# A helical minibinder against a bacterial HIT domain protein

## The starting design

The starting design was a 64-residue minibinder that laid its second and third helices against a HIT domain-containing protein from bacteria.

Target sequence: MQECIFCKIIKKESPANIVFEDNVCSVFSPLNPITRGHVLIIPKVHFRDIFDIDTDILTQTISRAQKIAQDIINKNKATGVNLLHASGKDAQQSVFHFHFHLVPRYPNDGLDLWLKNKL

Starting binder sequence: NDFDFNLTMEEIEKEFKELYDDIKEKGLENGIKVFEEEMKKLGENASKEEKAEALEDLYQLYNA

Folding the sequences together gives this model.
């Protein structure tokens, strides 16, 4: 039986590029970020997905996402953010520990992360 | 959860090299540091099971 990699990072059993941490959340880079400042925002308590997570913890987690986004705008000169979440295999959730992607955006960065599929 | 623990030691070492080469080629400085820290903690004499677990963890963090 294999422990969740995000739980291992929270326990300091596996390394990560931790950007911010408090009593509710850990925030760290994925190994393959798609923009400068791309981070994962995860609650320290393990919940699988949006159907599982405690509402109070969900609220606190998205509040941290707001603060991180504000910091990135100020520090990185980002001009926008995408806040993304996937719950379930068919939504392409790859790690079954609830998390948000926060993806900073920059002028002409060339990414298309929006809901455009077959107009 | 879909990681194949039936890989040979040779296949595991090949996957470590391919992942490391990829993040180095992309210039992912923080990723390189994290990969190298994981390898240091794992150690040269880690079991096949320990190496496979570390490889799966790194791939999950890469694909997250």

Residues belong to the binder unless marked as the target's. Helix 2 covered the target loop from E13 to N17, while helix 3 lay along target Q2, I5 and K8 and continued toward target L31. Near the turn between helices 1 and 2, K26 and L28 met target N32.

All structures and effects described here are computed predictions, and none was checked by experiment. Each trial mutated the template, meaning the best design up to that point, and was compared with it.

## The rim of the site and the binder's C-terminus

Trial 1 combined K26L with Q60E and was expected to hurt badly. Leucine could not reproduce the hydrogen bond from K26 to target N32, and glutamate only grazed target I5, against which Q60 had rested. L58 and L61 also lost packing. Either mutation could have been responsible.

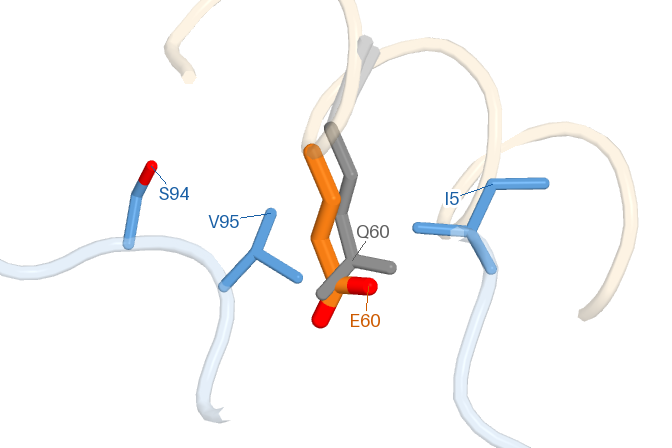
Q60E beside target I5, S94 and V95, with the old side chain in gray, the new one in orange and target residues in blue. The close-ups each come from a single predicted structure, whose polar contacts are dashed; the text follows the consensus of the predictions, so the two can differ.

A64H, in trial 2, was expected to hurt. Alanine had scarcely reached the target, whereas histidine packed against target L40, V95, H99 and H101 and hydrogen-bonded to target S94 and H99. Elsewhere, L28 and D57 lost some packing. The added contacts did not explain the result; perhaps a large polar ring was costly to accommodate here.

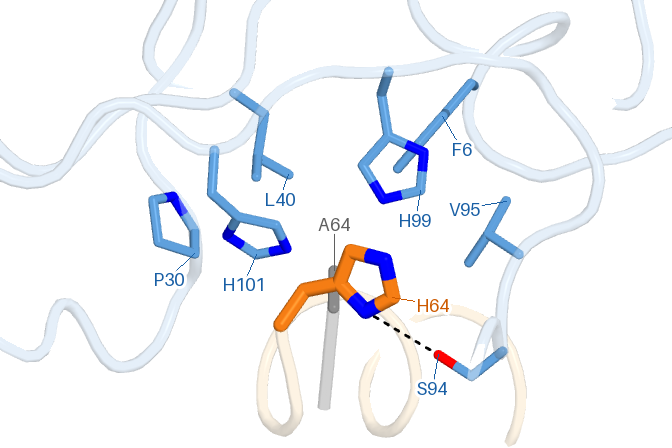
A64H among target L40, S94, V95, H99 and H101.

Trial 3 introduced V34F and K41W, with severe harm expected. V34 had nestled among target P15, A16, N17 and L31, and K41 had bonded to the backbone of target E13. With bulky aromatics at both positions, the binder had no reliable placement, so their individual effects could not be read.

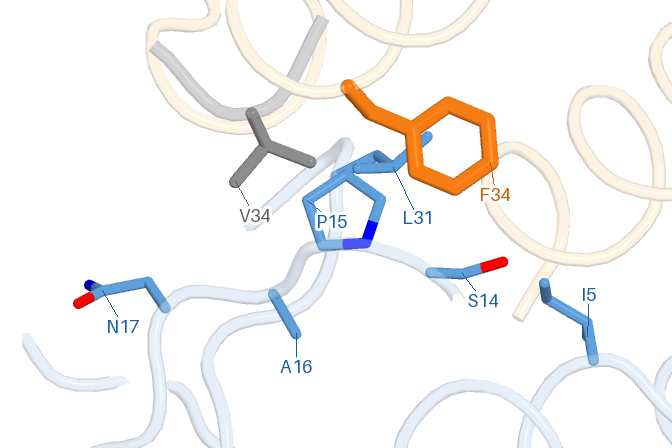
V34F beside target P15, A16, N17 and L31.

The pair E53A and N63Q, in trial 4, was expected to hurt. Alanine gave up the salt bridge from E53 to target K8 and the packing against target Q2. Residue 63 gained a backbone hydrogen bond to target S94, which may have been too little to offset the missing charge pair.

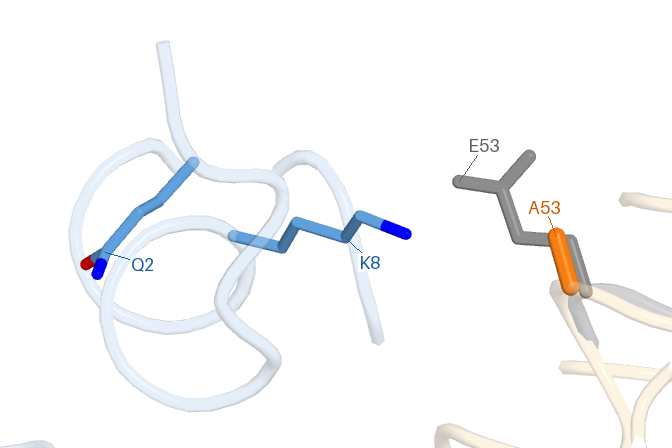
E53A near target Q2 and K8.

In trial 5, N1M with K26E was expected to hurt greatly, and no dependable complex emerged. N1 had only brushed target F96. K26 had bonded to target N32, and glutamate both reversed its charge and removed its hydrogen-bond donor. That made K26E the likelier cause, although it was not tested alone.

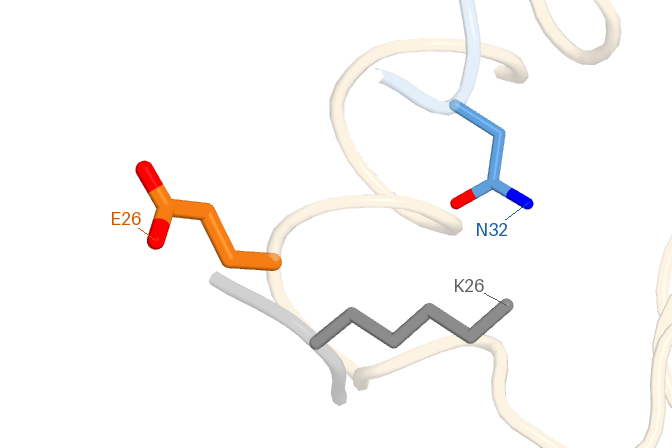
K26E near target N32, with the variant laid onto the template's pose.

Trial 6 made L28T and N63S, a combination expected to hurt. The shorter threonine still touched target P33 but no longer covered target N32. Residues 63 and 64 gained backbone hydrogen bonds to target S94 and H101, while L58 and L61 lost contacts with target L31, suggesting an unfavorable shift along helix 3.

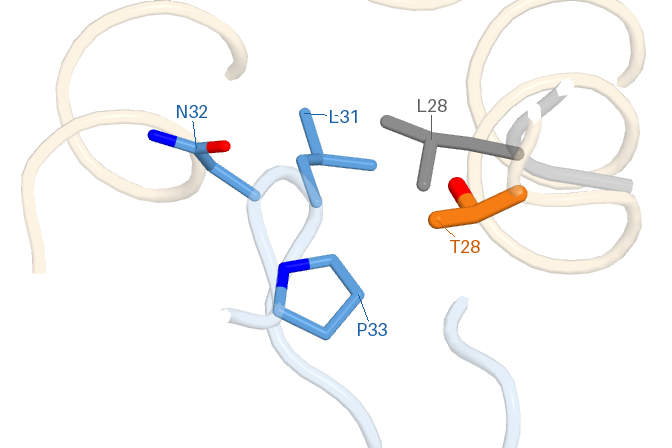
L28T beside target L31, N32 and P33.

## Helix 3 and its surroundings

E38F and E56S, in trial 7, were expected to make little difference. Phenylalanine kept the contact of E38 with target P15 and extended it to target S14, while serine, like glutamate, hardly reached target Q2. Packing gains and losses elsewhere may have balanced out. The starting design remained the template.

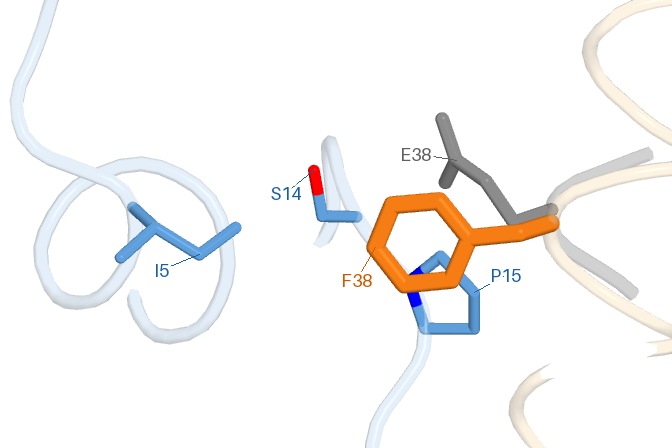
E38F beside target I5, S14 and P15.

Trial 8 exchanged hydrophobic residues through L58M and L61I, and was expected to hurt substantially. Methionine still packed against target L31. Isoleucine touched target I5, I9 and L31, but lacked the leucine's contact with target F28 and its backbone hydrogen bond to target L31. Branching closer to the backbone may have spoiled the fit, though L58M could also have contributed.

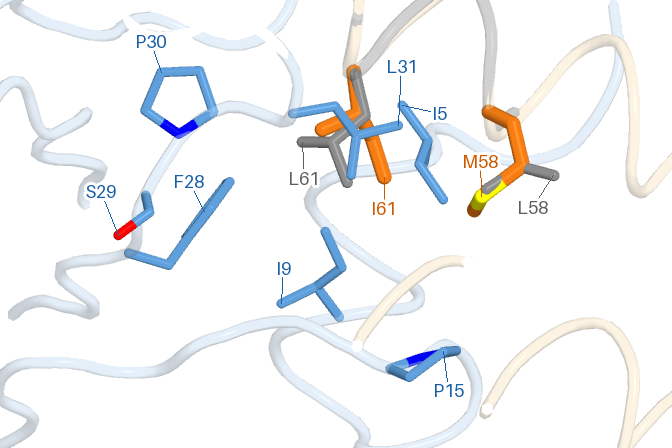
L61I and L58M among target I5, I9, F28 and L31.

In trial 9, E56S with A64P was expected to help. Serine again only skimmed target Q2. Proline reached further than alanine, packing against target F6, P30 and L40 and making a backbone hydrogen bond to target H101. Q60 and Y62 gained hydrogen bonds too. The contacts pointed to a compact, nonpolar ring filling a hollow, although proline was not tested alone. Both mutations entered the template.

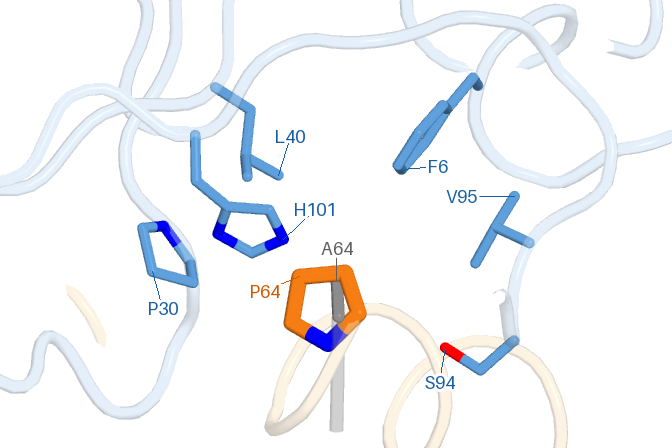
A64P among target F6, P30, L40 and H101.

L61K, the sole mutation of trial 10, was expected to hurt severely. Leucine had sat against target I9, F28 and L31, and with lysine the binder found no convincing position. Burying a charge among these hydrophobic side chains would probably cost hydration without supplying a partner in return.

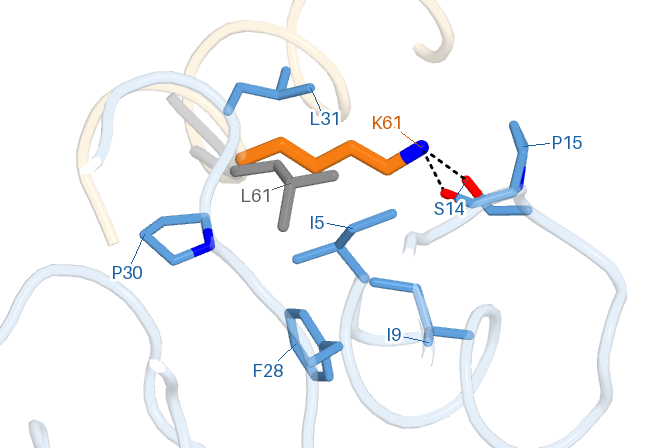
L61K among target I9, F28 and L31.

Trial 11 paired E37R with D57Q and was expected to do great harm, leaving the binding mode uncertain. E37 had rested on target P15. D57 had packed against target I5, hydrogen-bonded to target Q2 and formed a salt bridge with target K8. Neutral glutamine could not keep that bridge, and both mutations made the binder less negative near the lysine.

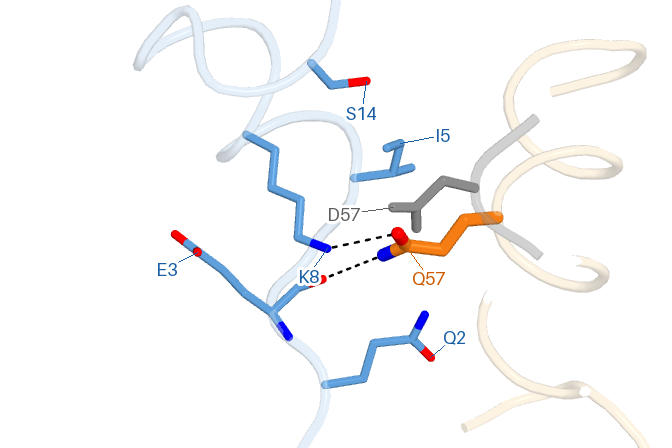
D57Q near target Q2, I5 and K8.

## The loops around target P15 and L31

I23A and L28N, in trial 12, were expected to hurt. Alanine lost the faint contact of I23 with target L31. Asparagine traded packing on target N32 and P33 for a hydrogen bond to the backbone of target L31, and Y62 lost its bond to target N32. Reduced hydrophobic cover, possibly within the binder as well, was a plausible cause.

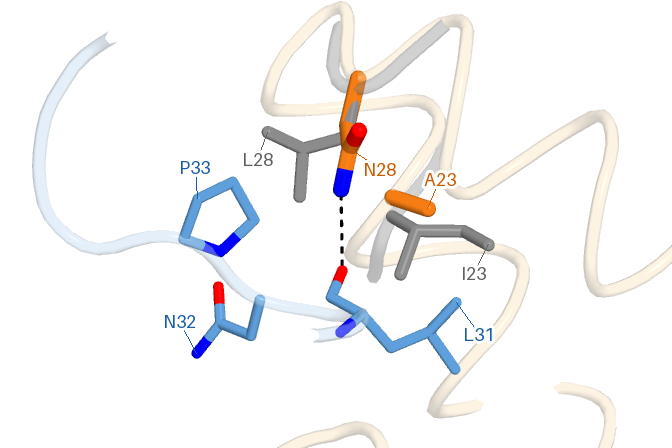
L28N and I23A near target L31, N32 and P33.

Trial 13 brought N30Q and E38F, with essentially no change expected. Glutamine rested on target N17 as asparagine had. Phenylalanine spread from target P15 to target I5 and S14, but K41 lost its hydrogen bonds to that loop. Extra packing seemed to be offset by lost polar contacts, and neither mutation was kept.

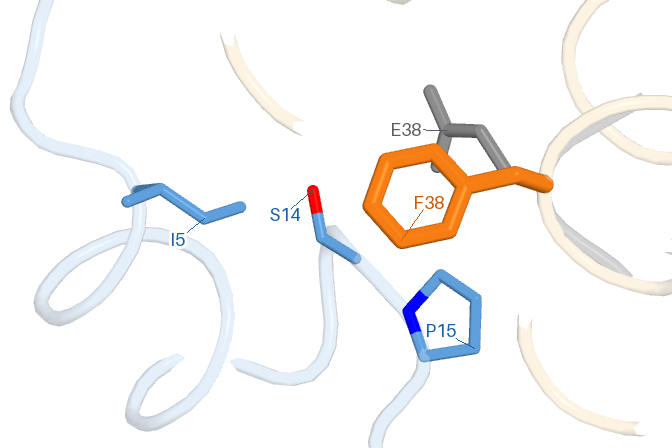
E38F against target I5, S14 and P15.

From L28K and P64T, in trial 14, a large penalty was expected. Lysine bonded to the backbone of target P33 but left target N32. Threonine bonded to target S94 and still touched target L40, yet lost the proline's packing on target F6 and P30. L61 also parted from target F28. Both positions had become more polar, and either could have mattered.

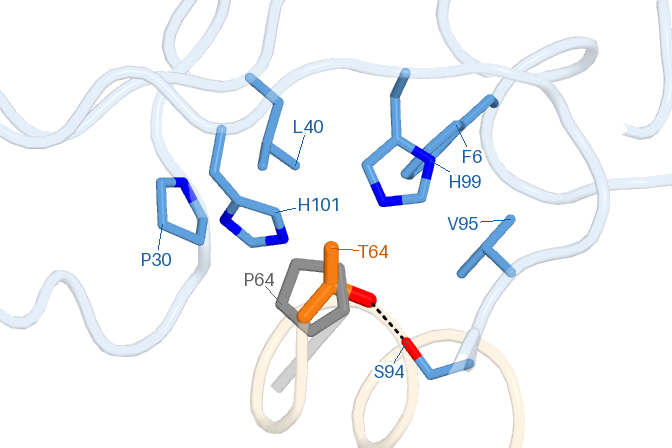
P64T among target F6, P30, L40, S94 and H101.

Trial 15, E10A with G31S, was expected to help. Residue 10 had no lasting target contact in either form. Glycine had scarcely met target L31, whereas serine packed against it and hydrogen-bonded to its backbone. Y62 also gained a backbone bond to target N32. A small hydroxyl-bearing side chain seemed to suit the narrow space, although alanine might have helped by stabilizing helix 1. Both mutations were carried forward.

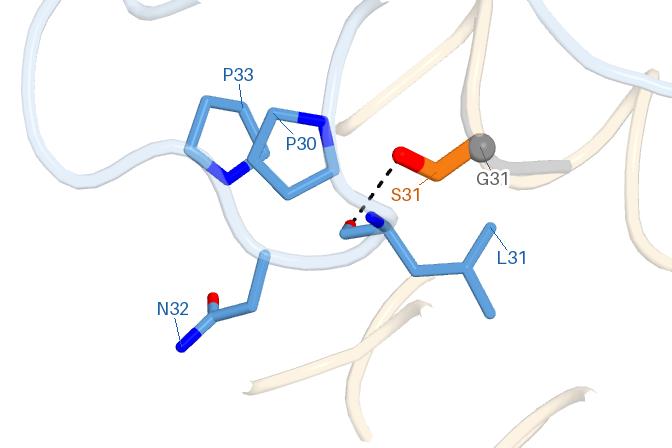
G31S beside target P30, L31, N32 and P33.

In trial 16, S31F with E53W was expected to hurt heavily, and the complex could not be placed with confidence. Phenylalanine removed the hydroxyl next to target L31 and probably needed more room than was available. Tryptophan removed the charge that had paired with target K8. Their effects could not be separated.

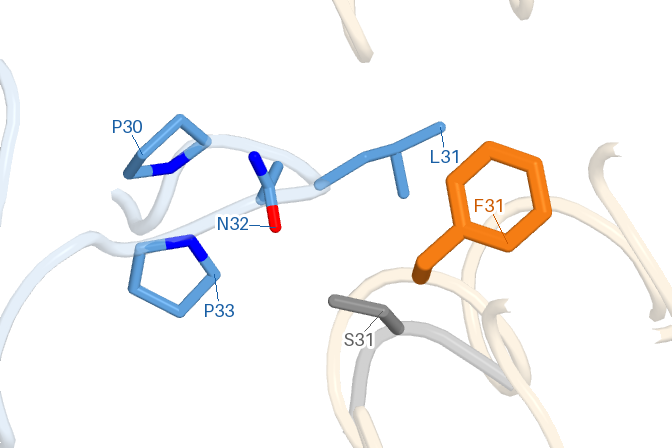
S31F near target P30, L31 and N32, with the variant laid onto the template's pose.

Trial 17 tested V34F alone, and it was expected to hurt markedly. The ring reached target I9 and S14 but left target N17. Meanwhile, Q60 came away from target I5, L61 from target F28, and Y62 lost its backbone bond to target N32. The larger side chain apparently displaced helix 3, which suggested that V34F could by itself account for trial 3.

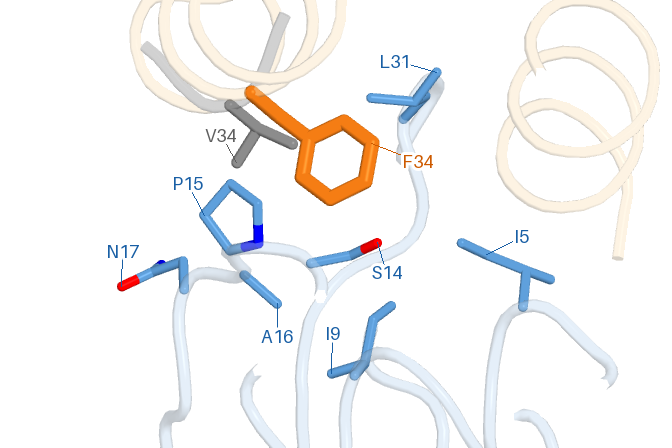
V34F among target I9, S14, P15, A16, N17 and L31.

## The C-terminal hollow and the face of helix 3

P64V, in trial 18, was expected to help. Valine gave up the proline's contacts with target F6 and P30 and its backbone hydrogen bond, packing instead against target L40, V95, H99 and H101. Elsewhere, S56 bonded to target Q2 and L61 reached target P30. Histidine had packed against the same residues in trial 2, so the benefit probably lay in doing so with a compact, nonpolar side chain. Valine joined the template.

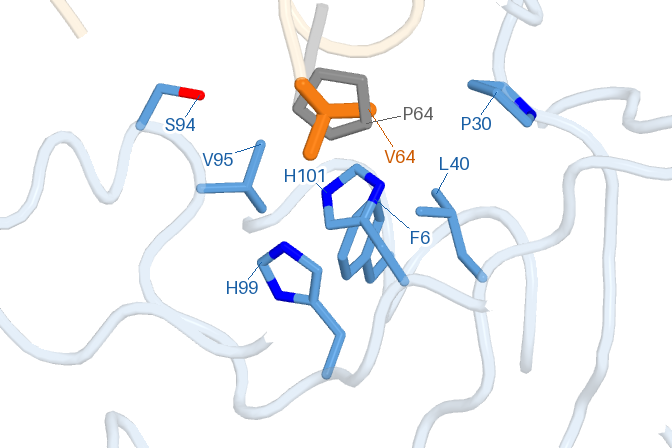
P64V among target L40, V95, H99 and H101.

Trial 19 combined D57Y with Q60S and was expected to hurt a great deal, yielding no trustworthy arrangement. Tyrosine replaced the carboxylate that had engaged target Q2 and K8 with a bulky neutral ring, and serine shortened a side chain that had rested on target I5. As in trial 11, the lost salt bridge was a plausible cause but was not isolated.

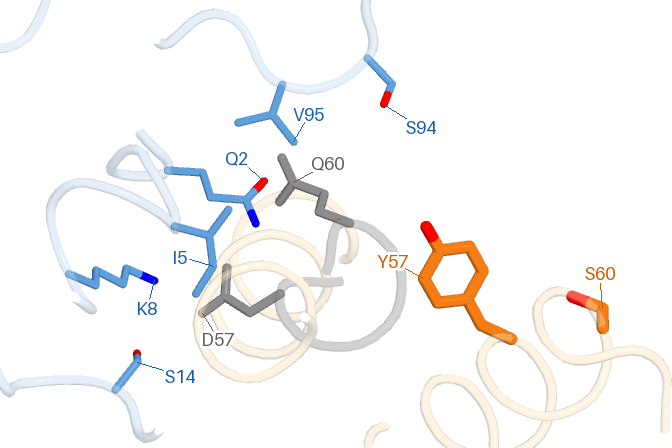
D57Y and Q60S near target Q2, I5 and K8, with the variant laid onto the template's pose.

## What the target wants from a binder

The best design came from trial 18 and differed from the start by E10A, G31S, E56S and A64V. It was expected to be far better than the starting design, and its interface was predicted with confidence.

Final binder sequence: NDFDFNLTMAEIEKEFKELYDDIKEKGLENSIKVFEEEMKKLGENASKEEKAEALSDLYQLYNV

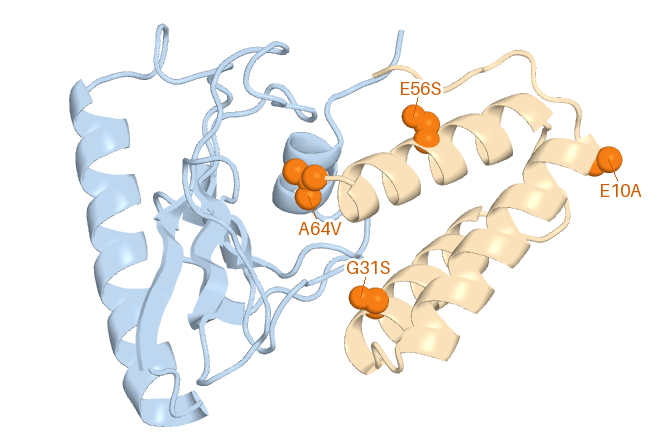
The final complex, with the target in pale blue, the binder in pale orange and side chains that differ from the start as orange spheres.

The predictions favored closely fitting aliphatic residues at the main hydrophobic contacts: leucine at 61 against target I9, F28, P30 and L31, valine at 34 between target P15 and L31, and valine at 64 against target L40, V95, H99 and H101. Single mutations supported each of these choices.

Evidence for the surrounding positions came from paired mutations and was less direct. It favored acidic residues at 53 and 57 facing target K8, a small hydrogen-bond donor at 31 beside the backbone of target L31, lysine at 26 for target N32, leucine at 28 over target P33, and glutamine at 60 against target I5. Positions 30, 38 and 56 appeared more permissive.

The models argued against a buried charge at 61, aromatic bulk at 34 and probably 31, polar side chains at 64, and removal of the acids near target K8. Above all, they favored side chains whose size and polarity suited their site over those that simply touched more of the target.